The target was a Vint domain-containing protein from Bdelloidea.

Target sequence: MTVFYNAAGGCFYGECTVCLMNATTKLVKDVQPGDRVAPYGGMVRFVVKTKCPNRKAKMVIVENNLIITAWHPIRLSLQWIMPCSLVSSIHEVSCDYVYNFVLDQGHTILVNDVECVTLGQGVQEDVVRHSYYGSQRVVKDLERLDGEQNNGGIIEVSQGALVRSKKTGLVKGLQVQEILVQ

Starting nanobody (VHH) sequence: QVQLQESGGGLVQAGGSLRVSCAASGRFSNIYLTAWFRQAPGKEREFLAAMFRNGITFYGDSVRGRFTISRDYAKNSVDLQLDGLRPEDTAVYYCAARGGRRYRRGGFRTLYWGQGTQVTVSS

Computed backbone of the complex, before any changes:
């Protein structure tokens, strides 16, 4: 049984470093829509900020001190690998948000100089392929959320926004939870 | 011990060409990118071009079409060909790189800089 359960919400720690095409860097948390990221020059369409419950997130530490969720595919030695296969321990990291991105093309990003997938990447290898996060479905949902939040391509989501299949547990959608004010 | 060395600067007439070269010495075994910048007196350092280990190149807007970054396998260097030079291209040209193994973990966050090579373009 292939287990993509936790990789469905792949995210980066905000203090990791993104390499831009002009050889300068930004912290993950400082990346803006419009930035051009290495290695393929994708332009950031959306920055997706996921609020961490209790200001903590479960992450792993891998190559070049990259701090990332355990099921977020990375590329090492020209092969796509799940971070969880490289380490045995998961760390609880203090952070208010974790991050991912949608690019207009190229669909990978160098974070701490490690090539990582982004949302909607369309990569067909079994390790990377995901029916929602690897597809245009997540991009369409994020376009809707961007329109609703109107924050210039910066989209905030909560863990409660994830829609999961009750049968498989895999993420199949995103929806905005409305705050009901009395 | 670990150094980036630029060479190939000099004086050239407007419309002319130069090639500047960047060679790494020492323990730079895993360079992920090499980039060229320039800085004219009184101005901020300006990005010109980058070459990534995967072979992808990227150019700053001001120099696209006139400057070409390439790898010279004979010299084991990353070169910047400067064509159609103008007096306003007069600057110190700097090589920078990210990569190599370090005792400390800061290497992947910072560029390591060369000392620079002067390019002067006369009218």

All structures and binding effects described here were predicted by computation, not measured in experiments.

## Candidate 1

N54S+F108L+R109L+L111F (numbered sequentially along the chain) made predicted binding much weaker, and no reliable complex was modelled. In the starting binder's CDR3, Phe108 lay against target Asn112 and Asp113, while Arg109 hydrogen-bonded to target Thr17 and the Glu15 backbone. Binder Asn54 and Leu111 only grazed the surface. Leucine could not supply the arginine's hydrogen bonds, but the loss could not be assigned to any one mutation. The starting design remained the parent.

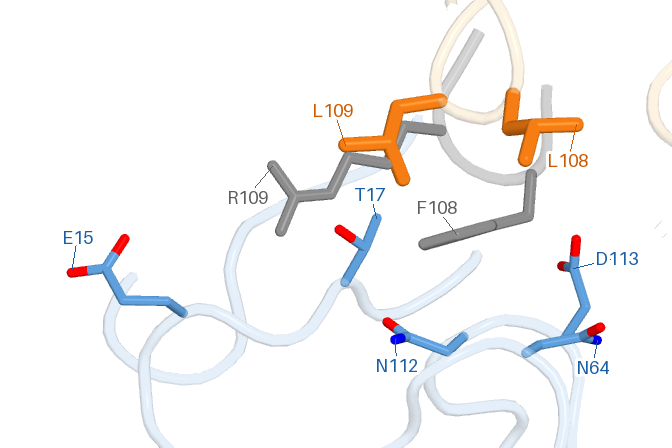
R109L and F108L overlaid on the parent's pose near target Glu15, Thr17, Asn112 and Asp113, with old side chains gray, new ones orange and target residues blue. Each close-up shows one of several predicted models, with close polar atoms joined by dashes; only those that persist from model to model count as bonds in the text.

## Candidate 2

With F108L alone, predicted affinity rose sharply. The smaller leucine gave up the ring's contacts with target Asn112 and Asp113, and the binder shifted. Its CDR1 Tyr32 gained a hydrogen bond to target Glu63 and packing against Glu63 and Asn64. Binder Phe52 moved from target Met21 and Ala38 to Leu110 and Asp113, and binder Phe37 left target Ala23. Removing the ring probably let other residues settle more favorably. This candidate became the parent.

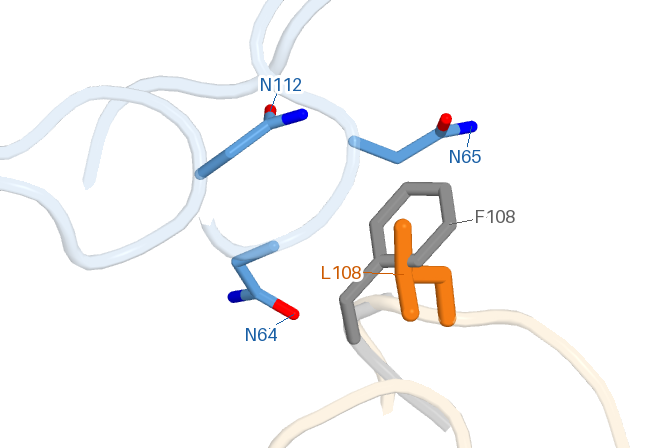
F108L beside target Asn64, Asn65 and Asn112.

## Candidate 3

L33I+F52Y+G99L+L111R caused a large fall in predicted affinity, leaving no dependable pose. Of the binder residues replaced, only Phe52 had been well engaged, against target Leu110 and Asp113. Binder Leu33 and Leu111 had brushed target Ala23, and binder Gly99 had no regular partner. This combination did not separate their effects.

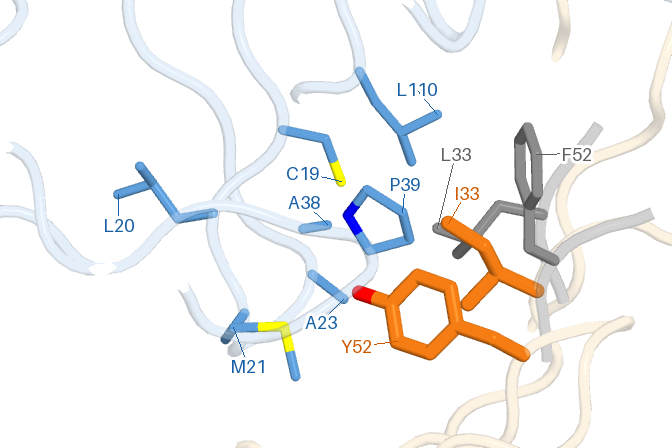
F52Y and L33I near target Cys19, Met21, Ala23 and Leu110.

## Candidate 4

Predicted binding was far weaker after R98L. In the parent, CDR3 Arg98 hydrogen-bonded to the backbone of target Ala23 and formed a salt bridge with target Asp113. Leucine could do neither, and the binder could no longer be placed with confidence. The arginine therefore appeared to be an anchor linking two parts of the target surface.

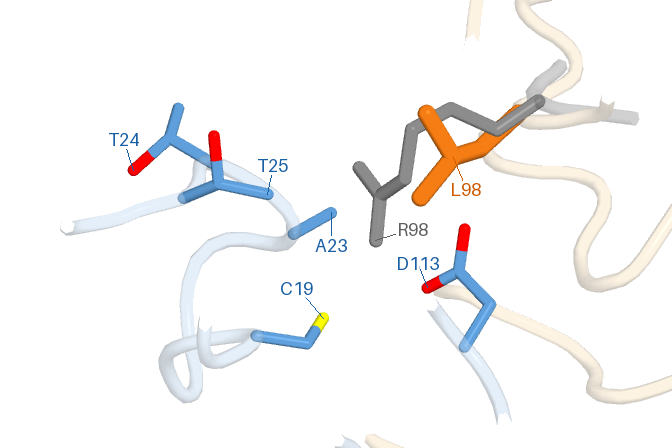
R98L with target Ala23, Thr25 and Asp113.

## Candidate 5

L33P lowered predicted affinity. The CDR1 proline sat more closely against target Cys19 and Ala23 than leucine had, but the binder moved. Its Tyr32 lost target Glu63 and Asn64, and its Phe52 returned to target Met21 and Ala38. Proline's restricted backbone may have disturbed the neighboring tyrosine, at a cost that outweighed the local packing.

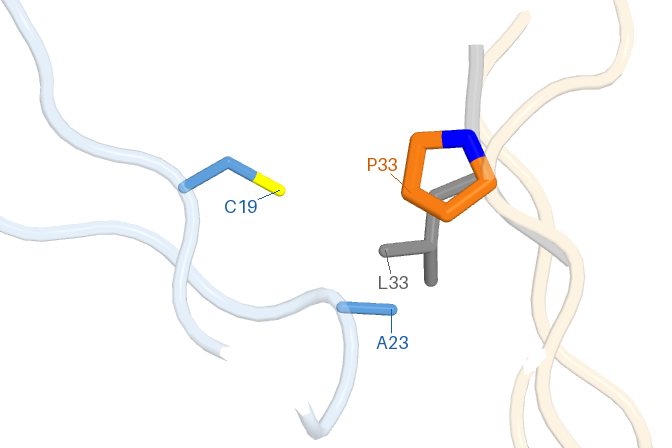
L33P next to target Cys19 and Ala23.

## Candidate 6

Y32F+A35T+I56V+T57I weakened predicted binding greatly, with no trustworthy pose. Phenylalanine lacked the hydroxyl through which binder Tyr32 could bond to target Glu63, which was one plausible cause. However, the candidate also shortened binder Ile56, which rested on target Pro39, and altered marginal contacts with target Ala23 and Pro39, so the hydroxyl's contribution was not isolated.

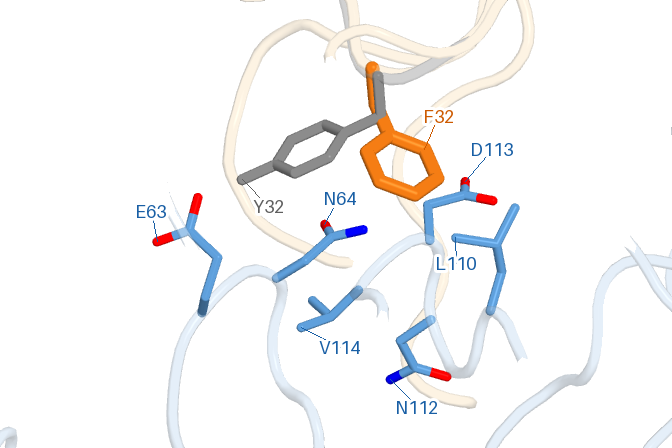
Y32F among target Glu63, Asn64 and Asp113.

## Candidate 7

Predicted affinity fell with I56W. The binder's CDR2 isoleucine had touched target Pro39, and tryptophan kept that contact while reaching target Tyr40 and Glu115. The contacts did not explain the decline, but they showed that covering more of this patch was not enough.

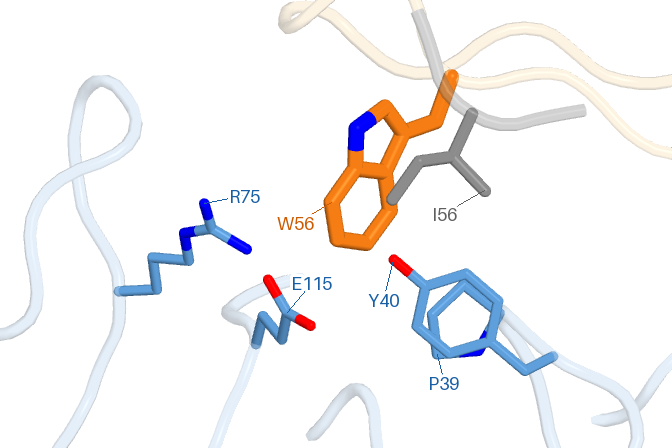
I56W alongside target Pro39, Tyr40, Arg75 and Glu115.

## Candidate 8

R109G gave weaker predicted binding. The long CDR3 arginine had lain against target Thr17 and Asn112, whereas glycine only skimmed target Thr25. In the shifted pose, binder Leu108 reached target Asp113, but binder Tyr32 lost its hold on target Glu63. The arginine may have helped maintain the orientation that the CDR1 contact required.

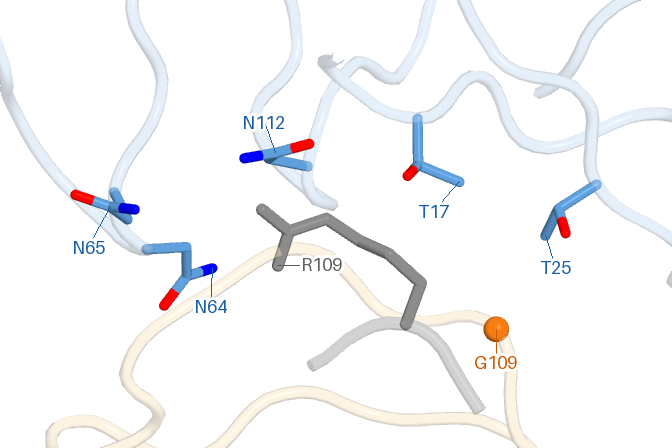
R109G near target Thr17, Thr25 and Asn112.

## Candidate 9

F52Y on its own sent predicted affinity steeply down. The CDR2 ring left target Leu110 and Asp113 for Met21 and Ala38, and the tyrosine hydrogen-bonded to the target backbone at Leu20 and Met21. As the binder moved, its Tyr32 exchanged target Glu63 and Asn64 for packing on Leu110 and a hydrogen bond to Asp113. Satisfying the added hydroxyl seemed to draw the whole interface into a poorer arrangement.

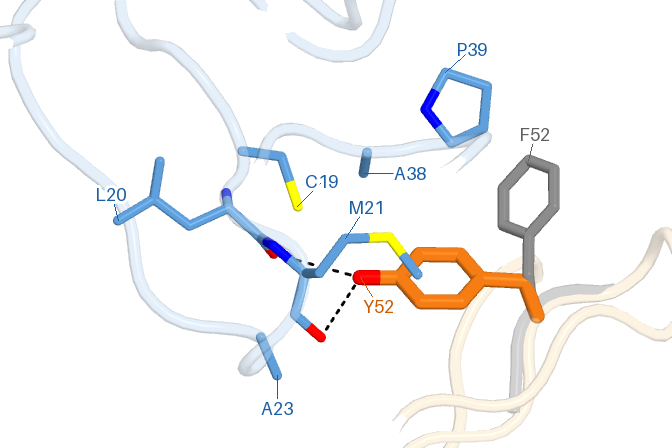
F52Y with target Leu20, Met21 and Ala38.

## Candidate 10

F58E left predicted binding much weaker and the pose unresolved. The parent's CDR2 Phe58 had covered a largely nonpolar target patch formed by Met21, Ala23, Ala38 and Pro39. Glutamate probably suited it poorly because it removed the broad ring and introduced a charge that would be costly to bury.

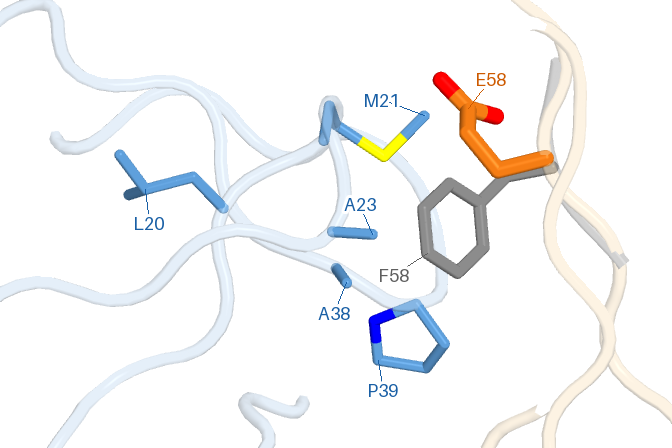
F58E by target Met21, Ala23, Ala38 and Pro39.

## Candidate 11

Predicted affinity dropped heavily with L33D+F52Y+R98D+G99D, and no convincing complex emerged. Aspartate at binder position 98 replaced the salt bridge to target Asp113 with a potentially repulsive charge, and the other aspartates added further negative charge. Both F52Y and removal of Arg98 had already been damaging alone, so several causes were plausible.

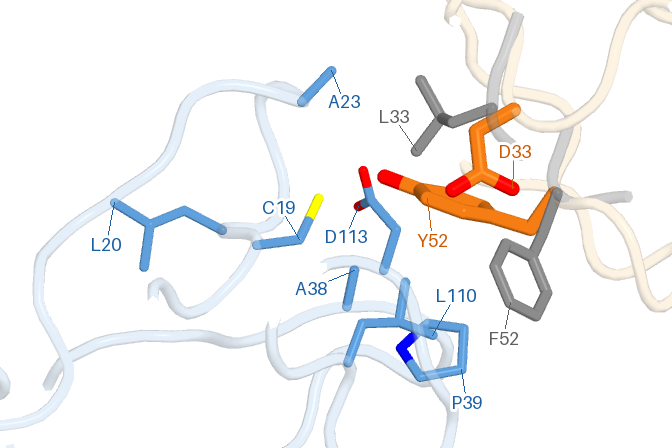
F52Y and L33D near target Cys19, Ala23, Leu110 and Asp113.

## Candidate 12

N54T produced far weaker predicted binding. The CDR2 asparagine had made only glancing contact with target Leu78 and Glu115, while threonine settled against target Tyr40. The binder shifted, and its Tyr32 again gave up target Glu63 and Asn64 for Leu110 and a hydrogen bond to Asp113. Even a peripheral residue appeared able to steer the pose.

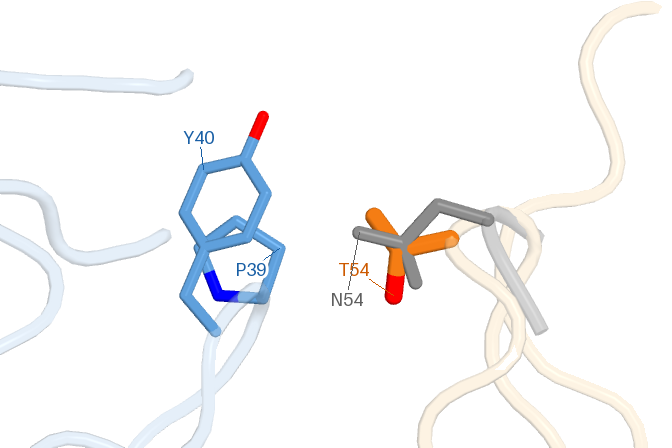
N54T beside target Pro39 and Tyr40.

## Candidate 13

R101P raised predicted affinity. Neither arginine nor proline at this CDR3 position held a consistent contact with the target, so direct interactions offered no explanation. Proline may have restricted the loop to a useful shape. The mutation joined F108L in the new parent.

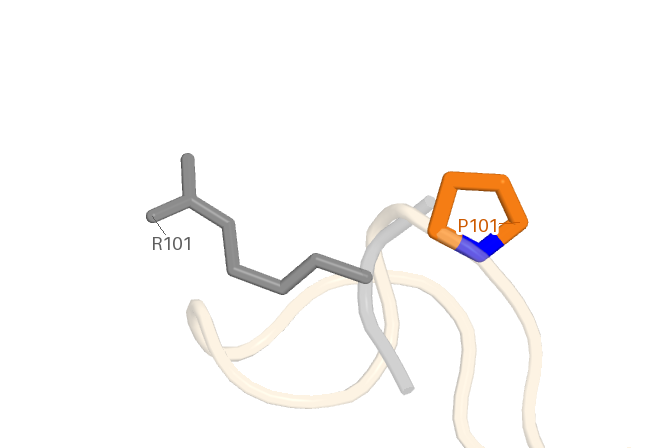
R101P, with no target residue near enough to be shown.

## Candidate 14

With R109L, predicted affinity fell sharply. In the new parent, Arg109 lay against target Thr17 and Asn112 and hydrogen-bonded to the Asn64 backbone. Leucine contacted target Asn112 and Asp113 but lost Thr17 and the hydrogen bond. The pose changed, separating binder Tyr32 from target Asn64 and framework Phe47 from target Met21 and Ala23. Together with R109G, this suggested that the position needed arginine's reach and polar tip.

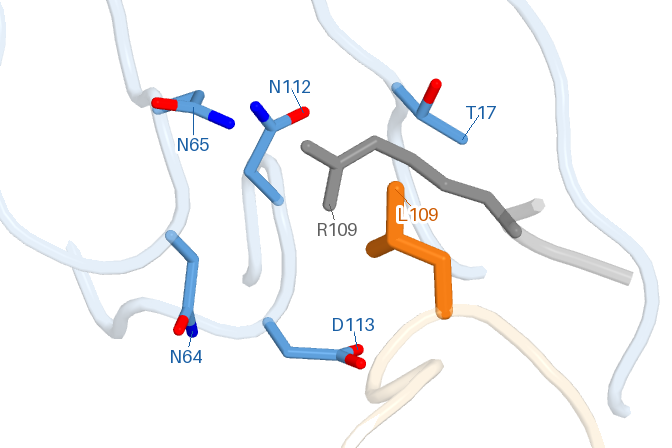
R109L among target Thr17, Asn64, Asn112 and Asp113.

## Candidate 15

L33I made predicted binding much weaker, and the binder had no reliable placement. The parent's Leu33 had rested on target Ala23. Isoleucine has the same size but branches nearer the backbone, which may have strained CDR1. As with proline, shape seemed to matter more than nonpolar character alone.

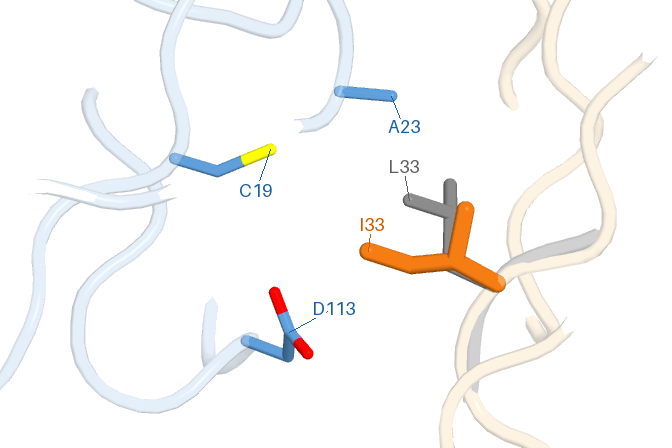
L33I near target Cys19, Ala23 and Asp113.

## Candidate 16

A large fall in predicted affinity followed I56V. Binder Ile56 had contacted target Pro39, whereas the shorter valine met Tyr40 in a shifted pose. Binder Phe52 returned to target Met21 and Ala38, binder Tyr32 lost target Asn64, and binder Phe47 lost target Met21 and Ala23. This rearrangement probably explained why removing one carbon cost so much.

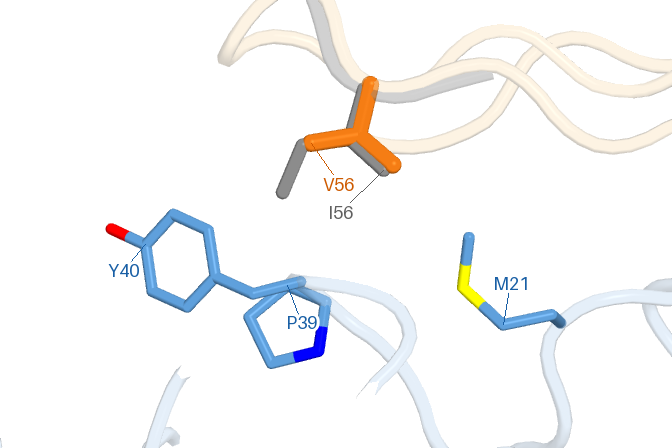
I56V with target Met21, Pro39 and Tyr40.

## Candidate 17

Y32R+F52L+I56R+Y103H strengthened predicted binding and became the parent. Binder Arg32 gave up tyrosine's hydrogen bond to target Glu63 but stayed against Asn64, bonded to the Asn112 backbone and formed a salt bridge with Asp113. Binder Arg56 kept target Pro39 and added a hydrogen bond to Tyr40 and a salt bridge with Glu115, despite the nearby positive charge of target Arg75.

Binder Leu52 retained target Leu110 but not Asp113, and binder His103 lost the tyrosine's contacts with target Asn64 and Asp113. Elsewhere, binder Arg53 gained a hydrogen bond to target Asn64, and framework Asp61 paired with target Arg36. Better charge matching was a likely source of the gain, although none of these mutations was tested alone.

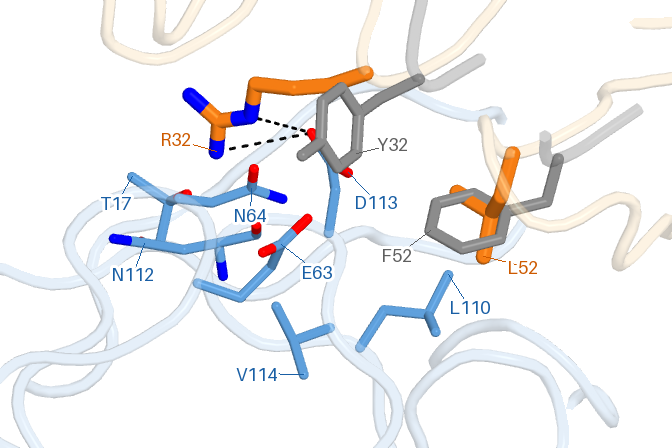
Y32R and F52L among target Asn64, Leu110, Asn112 and Asp113.

## Candidate 18

H103L left predicted affinity essentially unchanged. Neither side chain at this CDR3 position engaged the target consistently, and a new contact between binder Arg98 and target Thr25 brought no clear benefit. The parent kept His103.

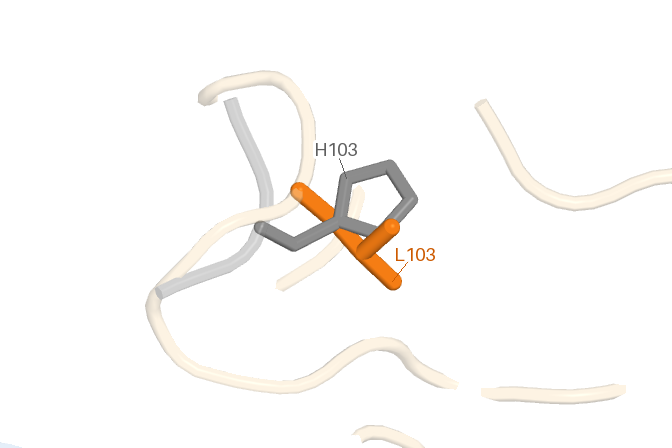
H103L, with no target residue close enough to appear.

## The resulting design and the target's preferences

Candidate 17 was the best design. It carried Y32R+F52L+I56R+R101P+Y103H+F108L, with a confidently modelled interface and much stronger predicted binding than the starting nanobody.

Final sequence: QVQLQESGGGLVQAGGSLRVSCAASGRFSNIRLTAWFRQAPGKEREFLAAMLRNGRTFYGDSVRGRFTISRDYAKNSVDLQLDGLRPEDTAVYYCAARGGPRHRRGGLRTLYWGQGTQVTVSS

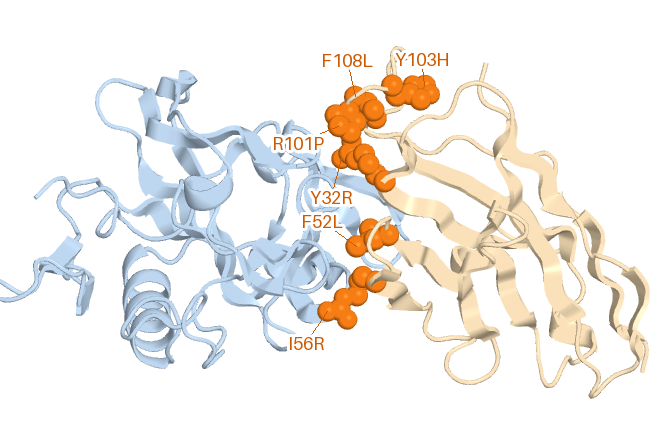
The final complex, with the target pale blue, the binder pale orange and side chains that differ from the start as orange spheres.

The predictions favored binder arginines facing the target's acidic and polar groups. Binder Arg32 and Arg98 paired with target Asp113, binder Arg53 with target Glu63, and binder Arg56 with target Glu115. Binder Arg109 finished against target Thr17, with hydrogen bonds to the Glu15 backbone and Thr25. Single mutations supported Arg98 and Arg109 most directly, while Arg32 and Arg56 were supported only as part of a group. Binder Asp61 supplied an opposite charge for target Arg36.

The target's nonpolar patch favored hydrophobic partners. Binder Phe58 covered target Met21, Ala38, Pro39 and Leu110, framework Phe47 lay along target Met21 to Ala23, and either leucine or phenylalanine at binder position 52 met target Leu110. The models also preferred Leu33, Asn54, Pro101 and Leu108 in the binder, perhaps for their effects on loop shape and orientation.

The predictions argued against tyrosine at binder position 52, glutamate at 58, proline or isoleucine at 33, threonine at 54, valine or tryptophan at 56, and loss of arginine at 98 or 109. New local contacts often accompanied weaker predicted binding, especially when binder residue 32 drifted from target Glu63 and Asn64, or binder residue 52 slid back toward target Met21 and Ala38.